Designing a nanobody against a DUF4180 domain-containing protein

Our target is a DUF4180 domain-containing protein from Alphaproteobacteria: MTHLETLHDTPVLVFEAEGPKLDEHSVNDVLSEAWSADATWLAIPLERLAPGFLDLKTRMAGEVIQKFTNYRVGVAFVGDVTPWTGASTSLRDFVRESNRGRAVWFVLDRAEFEARLADTCASAT

Our starting nanobody, numbered sequentially along its chain, is: QVQLVESGGGLVQAGDSLRLSCAASGRTSSIEVMGWFRQAPGKERERVASIDLADGSTDYADSVKGRFTISRDNAKRTLYLQMNTLKPEDTAVYYCAARRFLRPSYWGQGTQVTVSS

Folding the sequences together gives this model.
Amino acid sequence: MTHLETLHDTPVLVFEAEGPKLDEHSVNDVLSEAWSADATWLAIPLERLAPGFLDLKTRMAGEVIQKFTNYRVGVAFVGDVTPWTGASTSLRDFVRESNRGRAVWFVLDRAEFEARLADTCASAT
Amino acid sequence: QVQLVESGGGLVQAGDSLRLSCAASGRTSSIEVMGWFRQAPGKERERVASIDLADGSTDYADSVKGRFTISRDNAKRTLYLQMNTLKPEDTAVYYCAARRFLRPSYWGQGTQVTVSS
Repeated sequence: MTHLETLHDTPVLVFEAEGPKLDEHSVNDVLSEAWSADATWLAIPLERLAPGFLDLKTRMAGEVIQKFTNYRVGVAFVGDVTPWTGASTSLRDFVRESNRGRAVWFVLDRAEFEARLADTCASAT
Repeated sequence: QVQLVESGGGLVQAGDSLRLSCAASGRTSSIEVMGWFRQAPGKERERVASIDLADGSTDYADSVKGRFTISRDNAKRTLYLQMNTLKPEDTAVYYCAARRFLRPSYWGQGTQVTVSS
């Protein structure tokens, strides 16, 4: 389940914790939903990620994120990733580098996402 | 300040082909991805195909793979959708869309495609 919200003048498709899991097979449905809703960002809680998504050896995250990048849609993964980044240096580095960019974020909670979005909107003008 | 105008729709029989065109005008330099969407009566708008304007890579909905081909003529600022082996379930209003980096899309007004059995 999803709903559209406007956060800092940015249309965001917000994913609820209940619903289909995101993986390389379901990402096209997510993109269609985002484009149909005219969303420019997705906010996806960790509960919506398929098993293995945060395990870089599966390549699931890389494939899914590349799709969002190809469609110029931003994505924020919302939740505490420390259980995974504490177990994987590669994931920690990936999360850190993503968070330095403009379009793929790993944030602790909704408040952090909104703060980053507000900062990005101020810079884009 | 981008205008998208679709054309080429019509009434055809199952198995026929149609070619849709989308003419883009205005400030098109910031457009990075273009695509086709469709909306059948009583259904949500769904993605049909998209093309990345920088590298030419394409992506298709599973329901149209092998039958539809998206292409672009950069010199004419025109996006095409070649639709082969049309089926009644392809009946919809087809929309052209253009996307900028992290910004809402521009949309055309749509062109009706009706496929009779």

Every structure and outcome we discuss is a computed prediction, with no binding measurement behind it.

1. We begin with the nanobody substitutions E32W in CDR1 and R99F in CDR3, and the modelled interaction gets weaker. In the parent, meaning the best design so far, E32 forms a salt bridge with target R72. Nanobody R99 lies against target W35, R72 and V73 and hydrogen-bonds to the backbone of A39 and Y71. The variant has no reliable placement on the target. Trading those polar bonds for aromatic bulk is a plausible cause, though we cannot divide the blame.

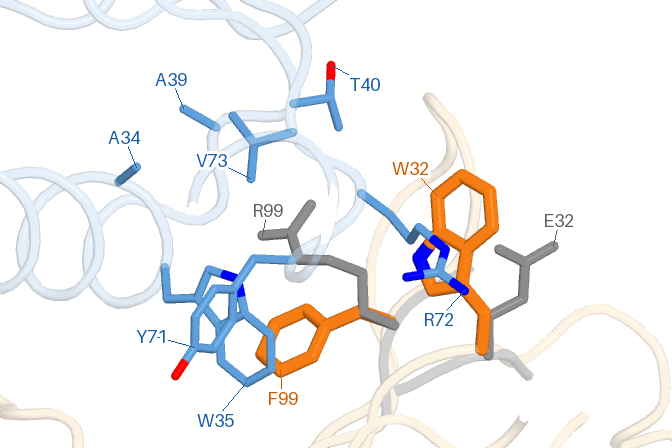
E32W and R99F are overlaid on the parent's pose, with old side chains gray, new ones orange, and target residues, including W35, A39 and R72, blue. In every panel, a dashed line is a polar contact in that particular model; the description keeps to bonds found in a majority of the models.

2. R100L, in CDR3, is predicted to be deleterious. The parent's arginine only grazes target R72, yet with leucine the binding mode becomes uncertain. The contacts do not explain this result, and we keep the starting design.

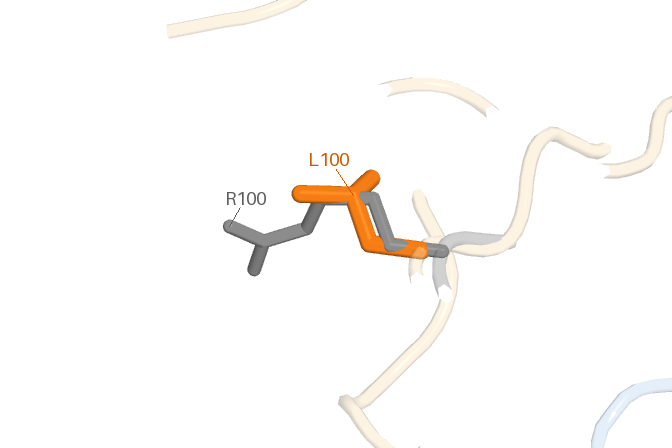
R100L is shown with no target residue near enough to draw.

3. With D59H in CDR2 and L102Y in CDR3, the modelled interaction weakens. Nanobody D59 makes a salt bridge to target K67 and a hydrogen bond to Y71, while nanobody L102 nestles against target V73 and A103. Histidine gives up the negative charge, and tyrosine needs more room than leucine. Either might be why no dependable complex emerges.

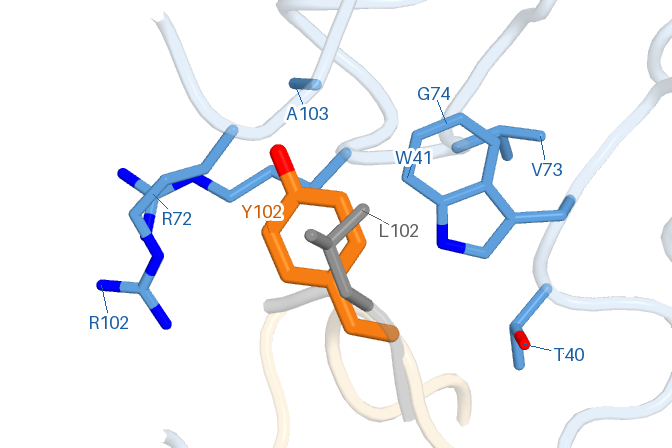
L102Y appears among target residues including W41, V73 and A103.

4. Now take E32D on its own: the prediction is deleterious. The parent's glutamate both rests against target R72 and pairs with its charge. Aspartate keeps the charge but is one methylene shorter, so reach may matter here. That remains an inference, because the variant's position on the target is unclear.

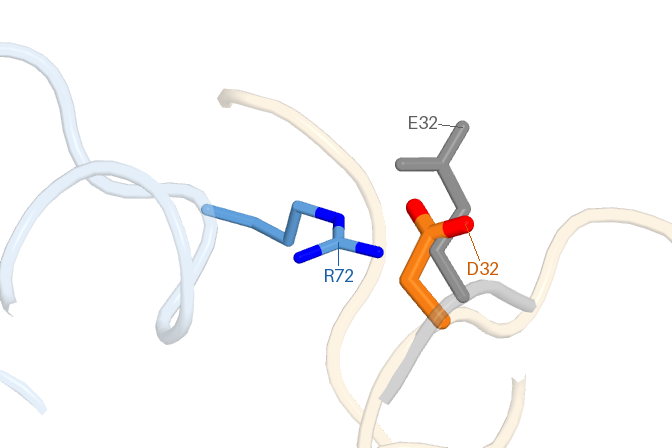
E32D is shown beside target R72.

5. A54L, in CDR2, makes the modelled interaction much stronger. Alanine has no consistent target contact, and leucine only brushes target R72, which hardly explains so large a gain. Elsewhere, nanobody R47 gains contact with target N28, and nanobody W107 gains a hydrogen bond to target D38. Meanwhile, target R72 loses its packing with nanobody E32 and F101 and its backbone hydrogen bond with nanobody L102. The benefit may come from a broader resettling of the interface. We carry A54L forward.

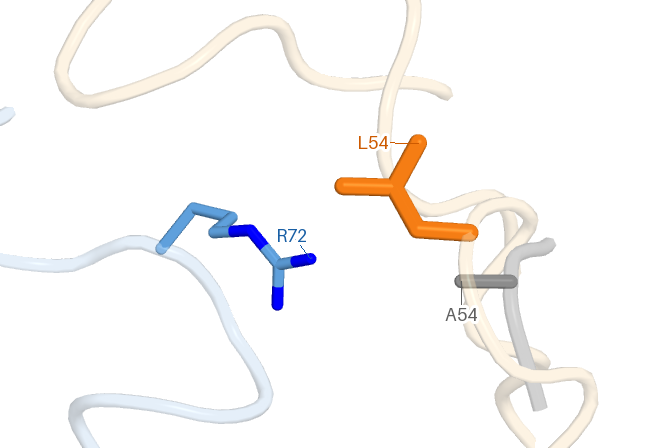
A54L is shown with target R72.

6. On this new parent, V33L in CDR1 and R103Y in CDR3 are together predicted to be strongly deleterious. Nanobody V33 fits against target W35 and R72, whereas nanobody R103 scarcely meets target T40. The variant cannot be placed with confidence. Leucine might crowd a space that suits valine, but the tyrosine could also be responsible.

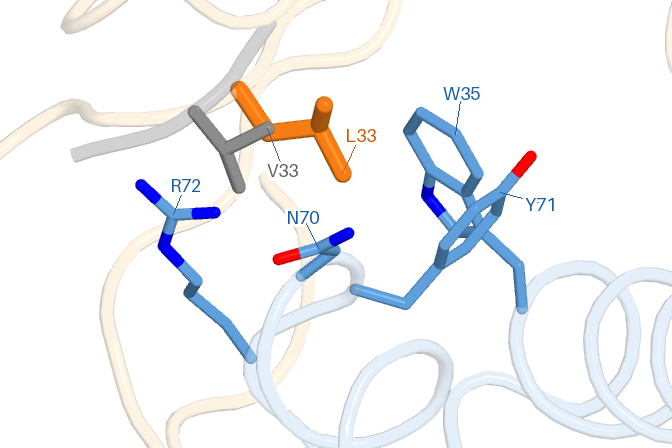
V33L appears with target W35, N70, Y71 and R72.

7. This round pairs R103E with S105A, both in CDR3, and the modelled interaction gets stronger. Position 103 only skims target T40 with either charge. At 105, a serine in marginal contact with target W35 and D38 becomes an alanine that sits against W35, a sensible place for a small nonpolar group. Nanobody E32 also regains its packing with target R72, and nanobody L102 its backbone bond. We cannot separate the two contributions, and both substitutions join the parent.

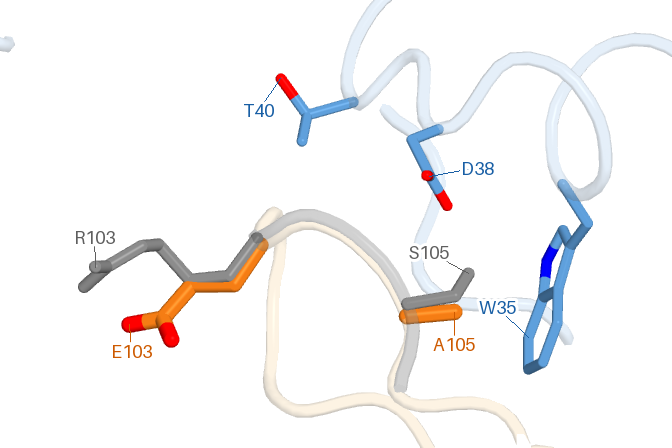
R103E and S105A are shown with target W35, D38 and T40.

8. For D52N, in CDR2, the predicted effect is deleterious. The aspartate forms a salt bridge with target R72, which the asparagine hardly touches. Because the two side chains are nearly the same size, this is good reason to suspect that the charge matters. Renewed contact between nanobody F101 and target R72 does not make up the difference.

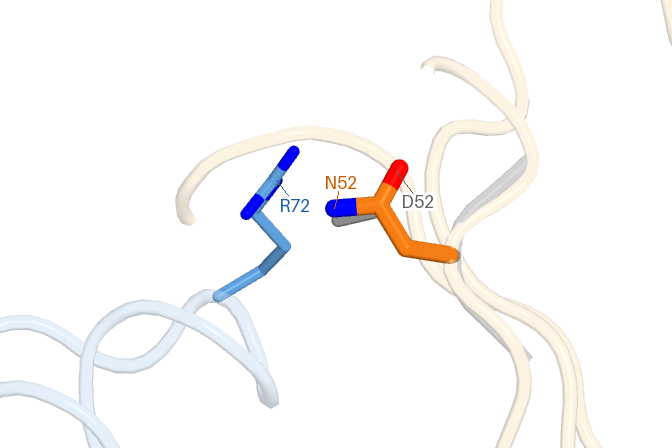
D52N is drawn next to target R72.

9. A97G and A98L change the base of CDR3, and the modelled interaction becomes much weaker. Nanobody A97 presses against target W35, and glycine, lacking the methyl group, loses most of that contact. Position 98 stays at the fringe of W35 despite the larger leucine. Further along the loop, F101 leaves target R102, and L102 loses both target V73 and its backbone bond to R72. New contacts appear, including nanobody F101 with target T69, suggesting that the loop shifts into a less favorable arrangement.

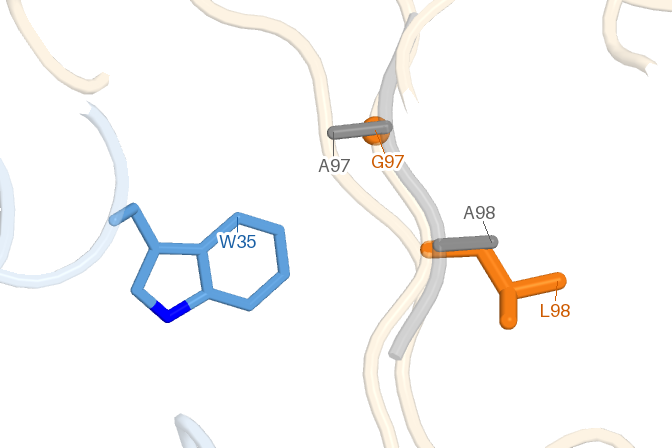
A97G and A98L are shown with target W35.

10. L102K, in CDR3, is predicted to be strongly deleterious. The parent's leucine tucks against target W41, V73 and A103, while its backbone hydrogen-bonds to that of target R72. With lysine, no convincing binding mode is found. The likely reason is that these nonpolar side chains offer a charged amine little in return for the water it must shed.

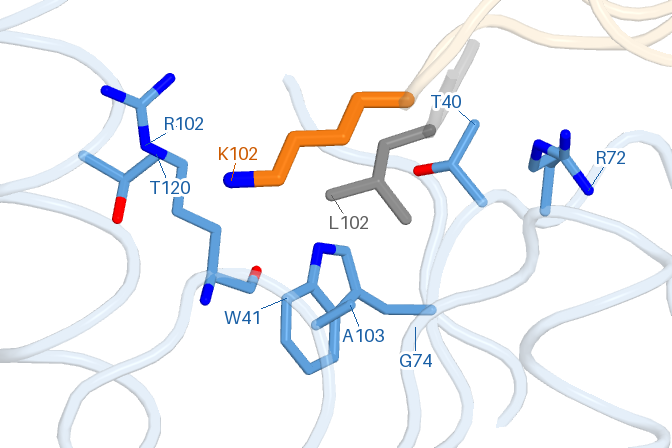
L102K is overlaid on the parent's pose, near target W41, R72, G74 and A103.

11. When F101D is combined with the reversion E103R, the modelled interaction gets much weaker. Nanobody F101 lies against target R102 and A103, and aspartate replaces that packing with a salt bridge to R102. Nanobody position 103 still only grazes target T40. Target R72, however, loses its packing with nanobody E32 and its backbone bond with nanobody L102. Whichever substitution matters more, notice that a new salt bridge does not guarantee a better design.

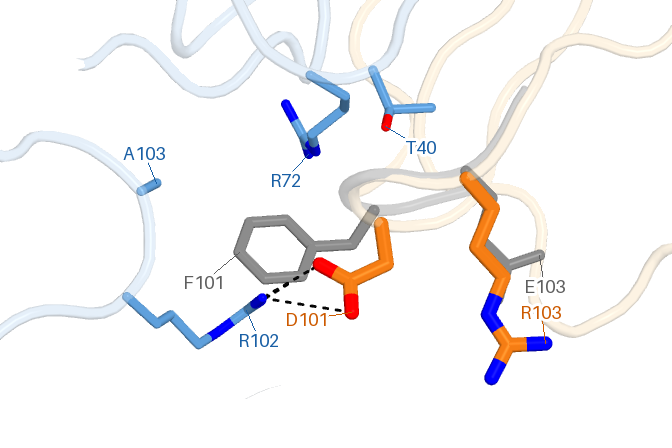
F101D and E103R appear with target T40, R72, R102 and A103.

12. Next come V33Q in CDR1 and D59F in CDR2, with a strongly deleterious prediction. Glutamine puts a longer, polar side chain where valine meets target W35 and R72. Phenylalanine can reproduce neither the aspartate's salt bridge to target K67 nor its hydrogen bond to Y71. Both are plausible costs, but the variant's placement is too uncertain for us to read new contacts.

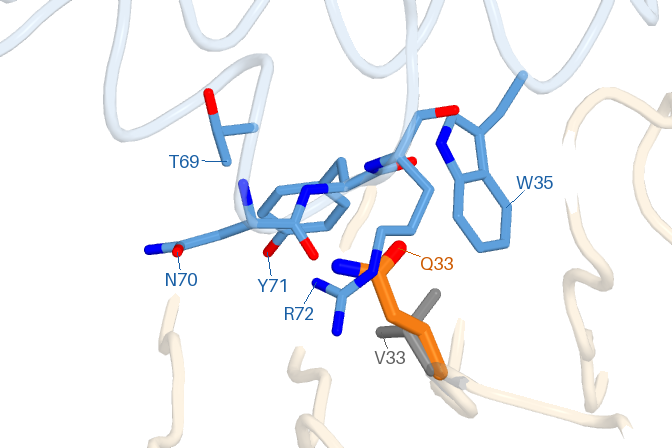
V33Q is overlaid on the parent's pose, near target W35, Y71 and R72.

13. R100G and P104R, both in CDR3, strengthen the modelled interaction. Position 100 has only glancing contact with target R72 before and after. At 104, a proline resting on target T40 gives way to an arginine that lies against target D38 and forms a salt bridge with it, while nanobody W107 loses its hydrogen bond to D38. The new charge pair is an attractive explanation, although gaining glycine and losing proline could also let the loop adjust. Both substitutions enter the parent.

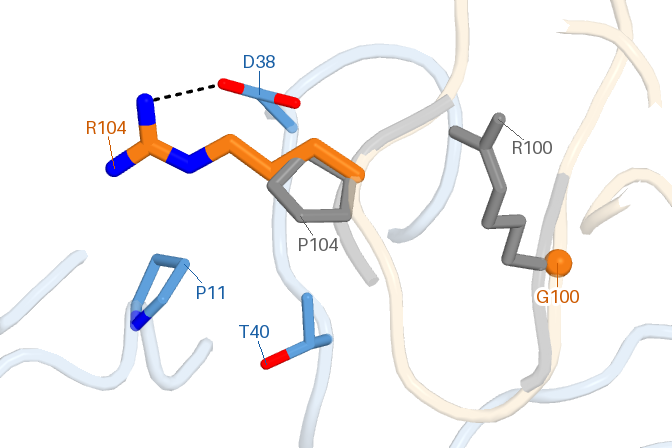
R100G and P104R are shown with target P11, D38 and T40.

14. The pairing of D59F with R99Y is predicted to be strongly deleterious. Nanobody D59 again gives up the carboxylate that engages target K67 and Y71. Nanobody R99 runs alongside target W35 and R72 and hydrogen-bonds to the backbone of A39, an arrangement a rigid tyrosine may struggle to copy. There is no trustworthy complex to inspect, and neither substitution is tested alone.

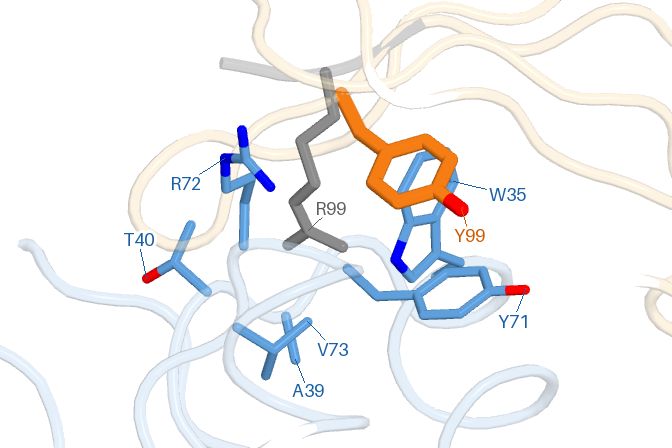
R99Y is overlaid on the parent's pose, near target W35, A39 and R72.

15. With F101H, in CDR3, the modelled interaction gets weaker. Phenylalanine leans on target R102 and A103, whereas histidine only brushes target R72 and A103. Nanobody E32 also loses its packing against target R72. A smaller, more polar ring seems to cover this patch less well.

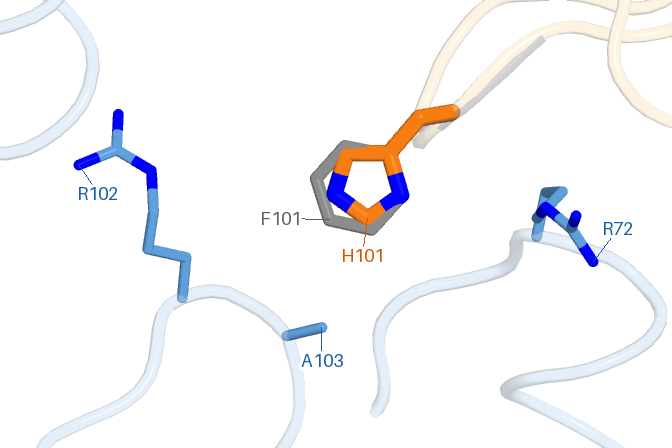
F101H is drawn with target R72, R102 and A103.

16. For R99M with L102Q, both in CDR3, the predicted effect is strongly deleterious. Methionine keeps a long side chain but cannot donate arginine's hydrogen bond to the backbone of target A39. Glutamine brings a polar amide to where leucine meets target W41 and V73. Either change could explain why the variant finds no well-defined position, and we keep the parent.

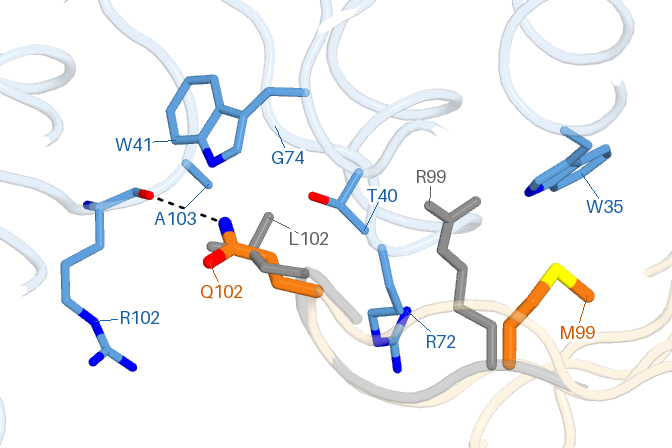
R99M and L102Q appear among target residues including W35, W41 and R72.

The best design overall comes from round 13 and carries A54L, R100G, R103E, P104R and S105A. Its modelled interaction is much stronger than that of the starting nanobody, and its interface is predicted with confidence.

Its sequence is: QVQLVESGGGLVQAGDSLRLSCAASGRTSSIEVMGWFRQAPGKERERVASIDLLDGSTDYADSVKGRFTISRDNAKRTLYLQMNTLKPEDTAVYYCAARGFLERAYWGQGTQVTVSS

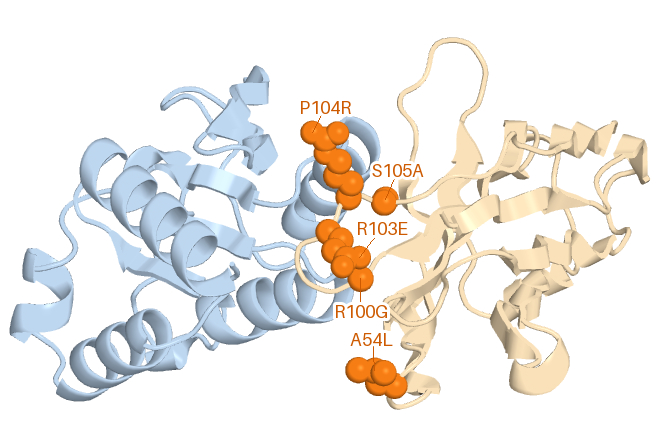
The whole final complex shows the target in pale blue and the nanobody in pale orange, with side chains that differ from the start as orange spheres.

So what does this target want from a binder? The predictions favor acidic side chains facing its basic ones: nanobody E32 and D52 at target R72 and, on less direct evidence, nanobody D59 at target K67 and Y71. Around target W35, the best design keeps nonpolar V33, F37, A97, A105 and W107, together with R99, which also reaches the target backbone. The predictions further favor leucine at nanobody 102, against target W41 and V73, and phenylalanine at nanobody 101, against target R102 and A103.

The predicted gains come from positions around that core. Leucine at nanobody 54 helps by itself, while alanine at 105 and an arginine at 104 facing target D38 are each supported only as part of a pair. The models argue against shortening nanobody E32, neutralizing D52, or putting polar or charged side chains at 101 and 102. More tentatively, since these changes come only in pairs, they also discourage enlarging V33, altering A97 and A98, or replacing D59 or R99.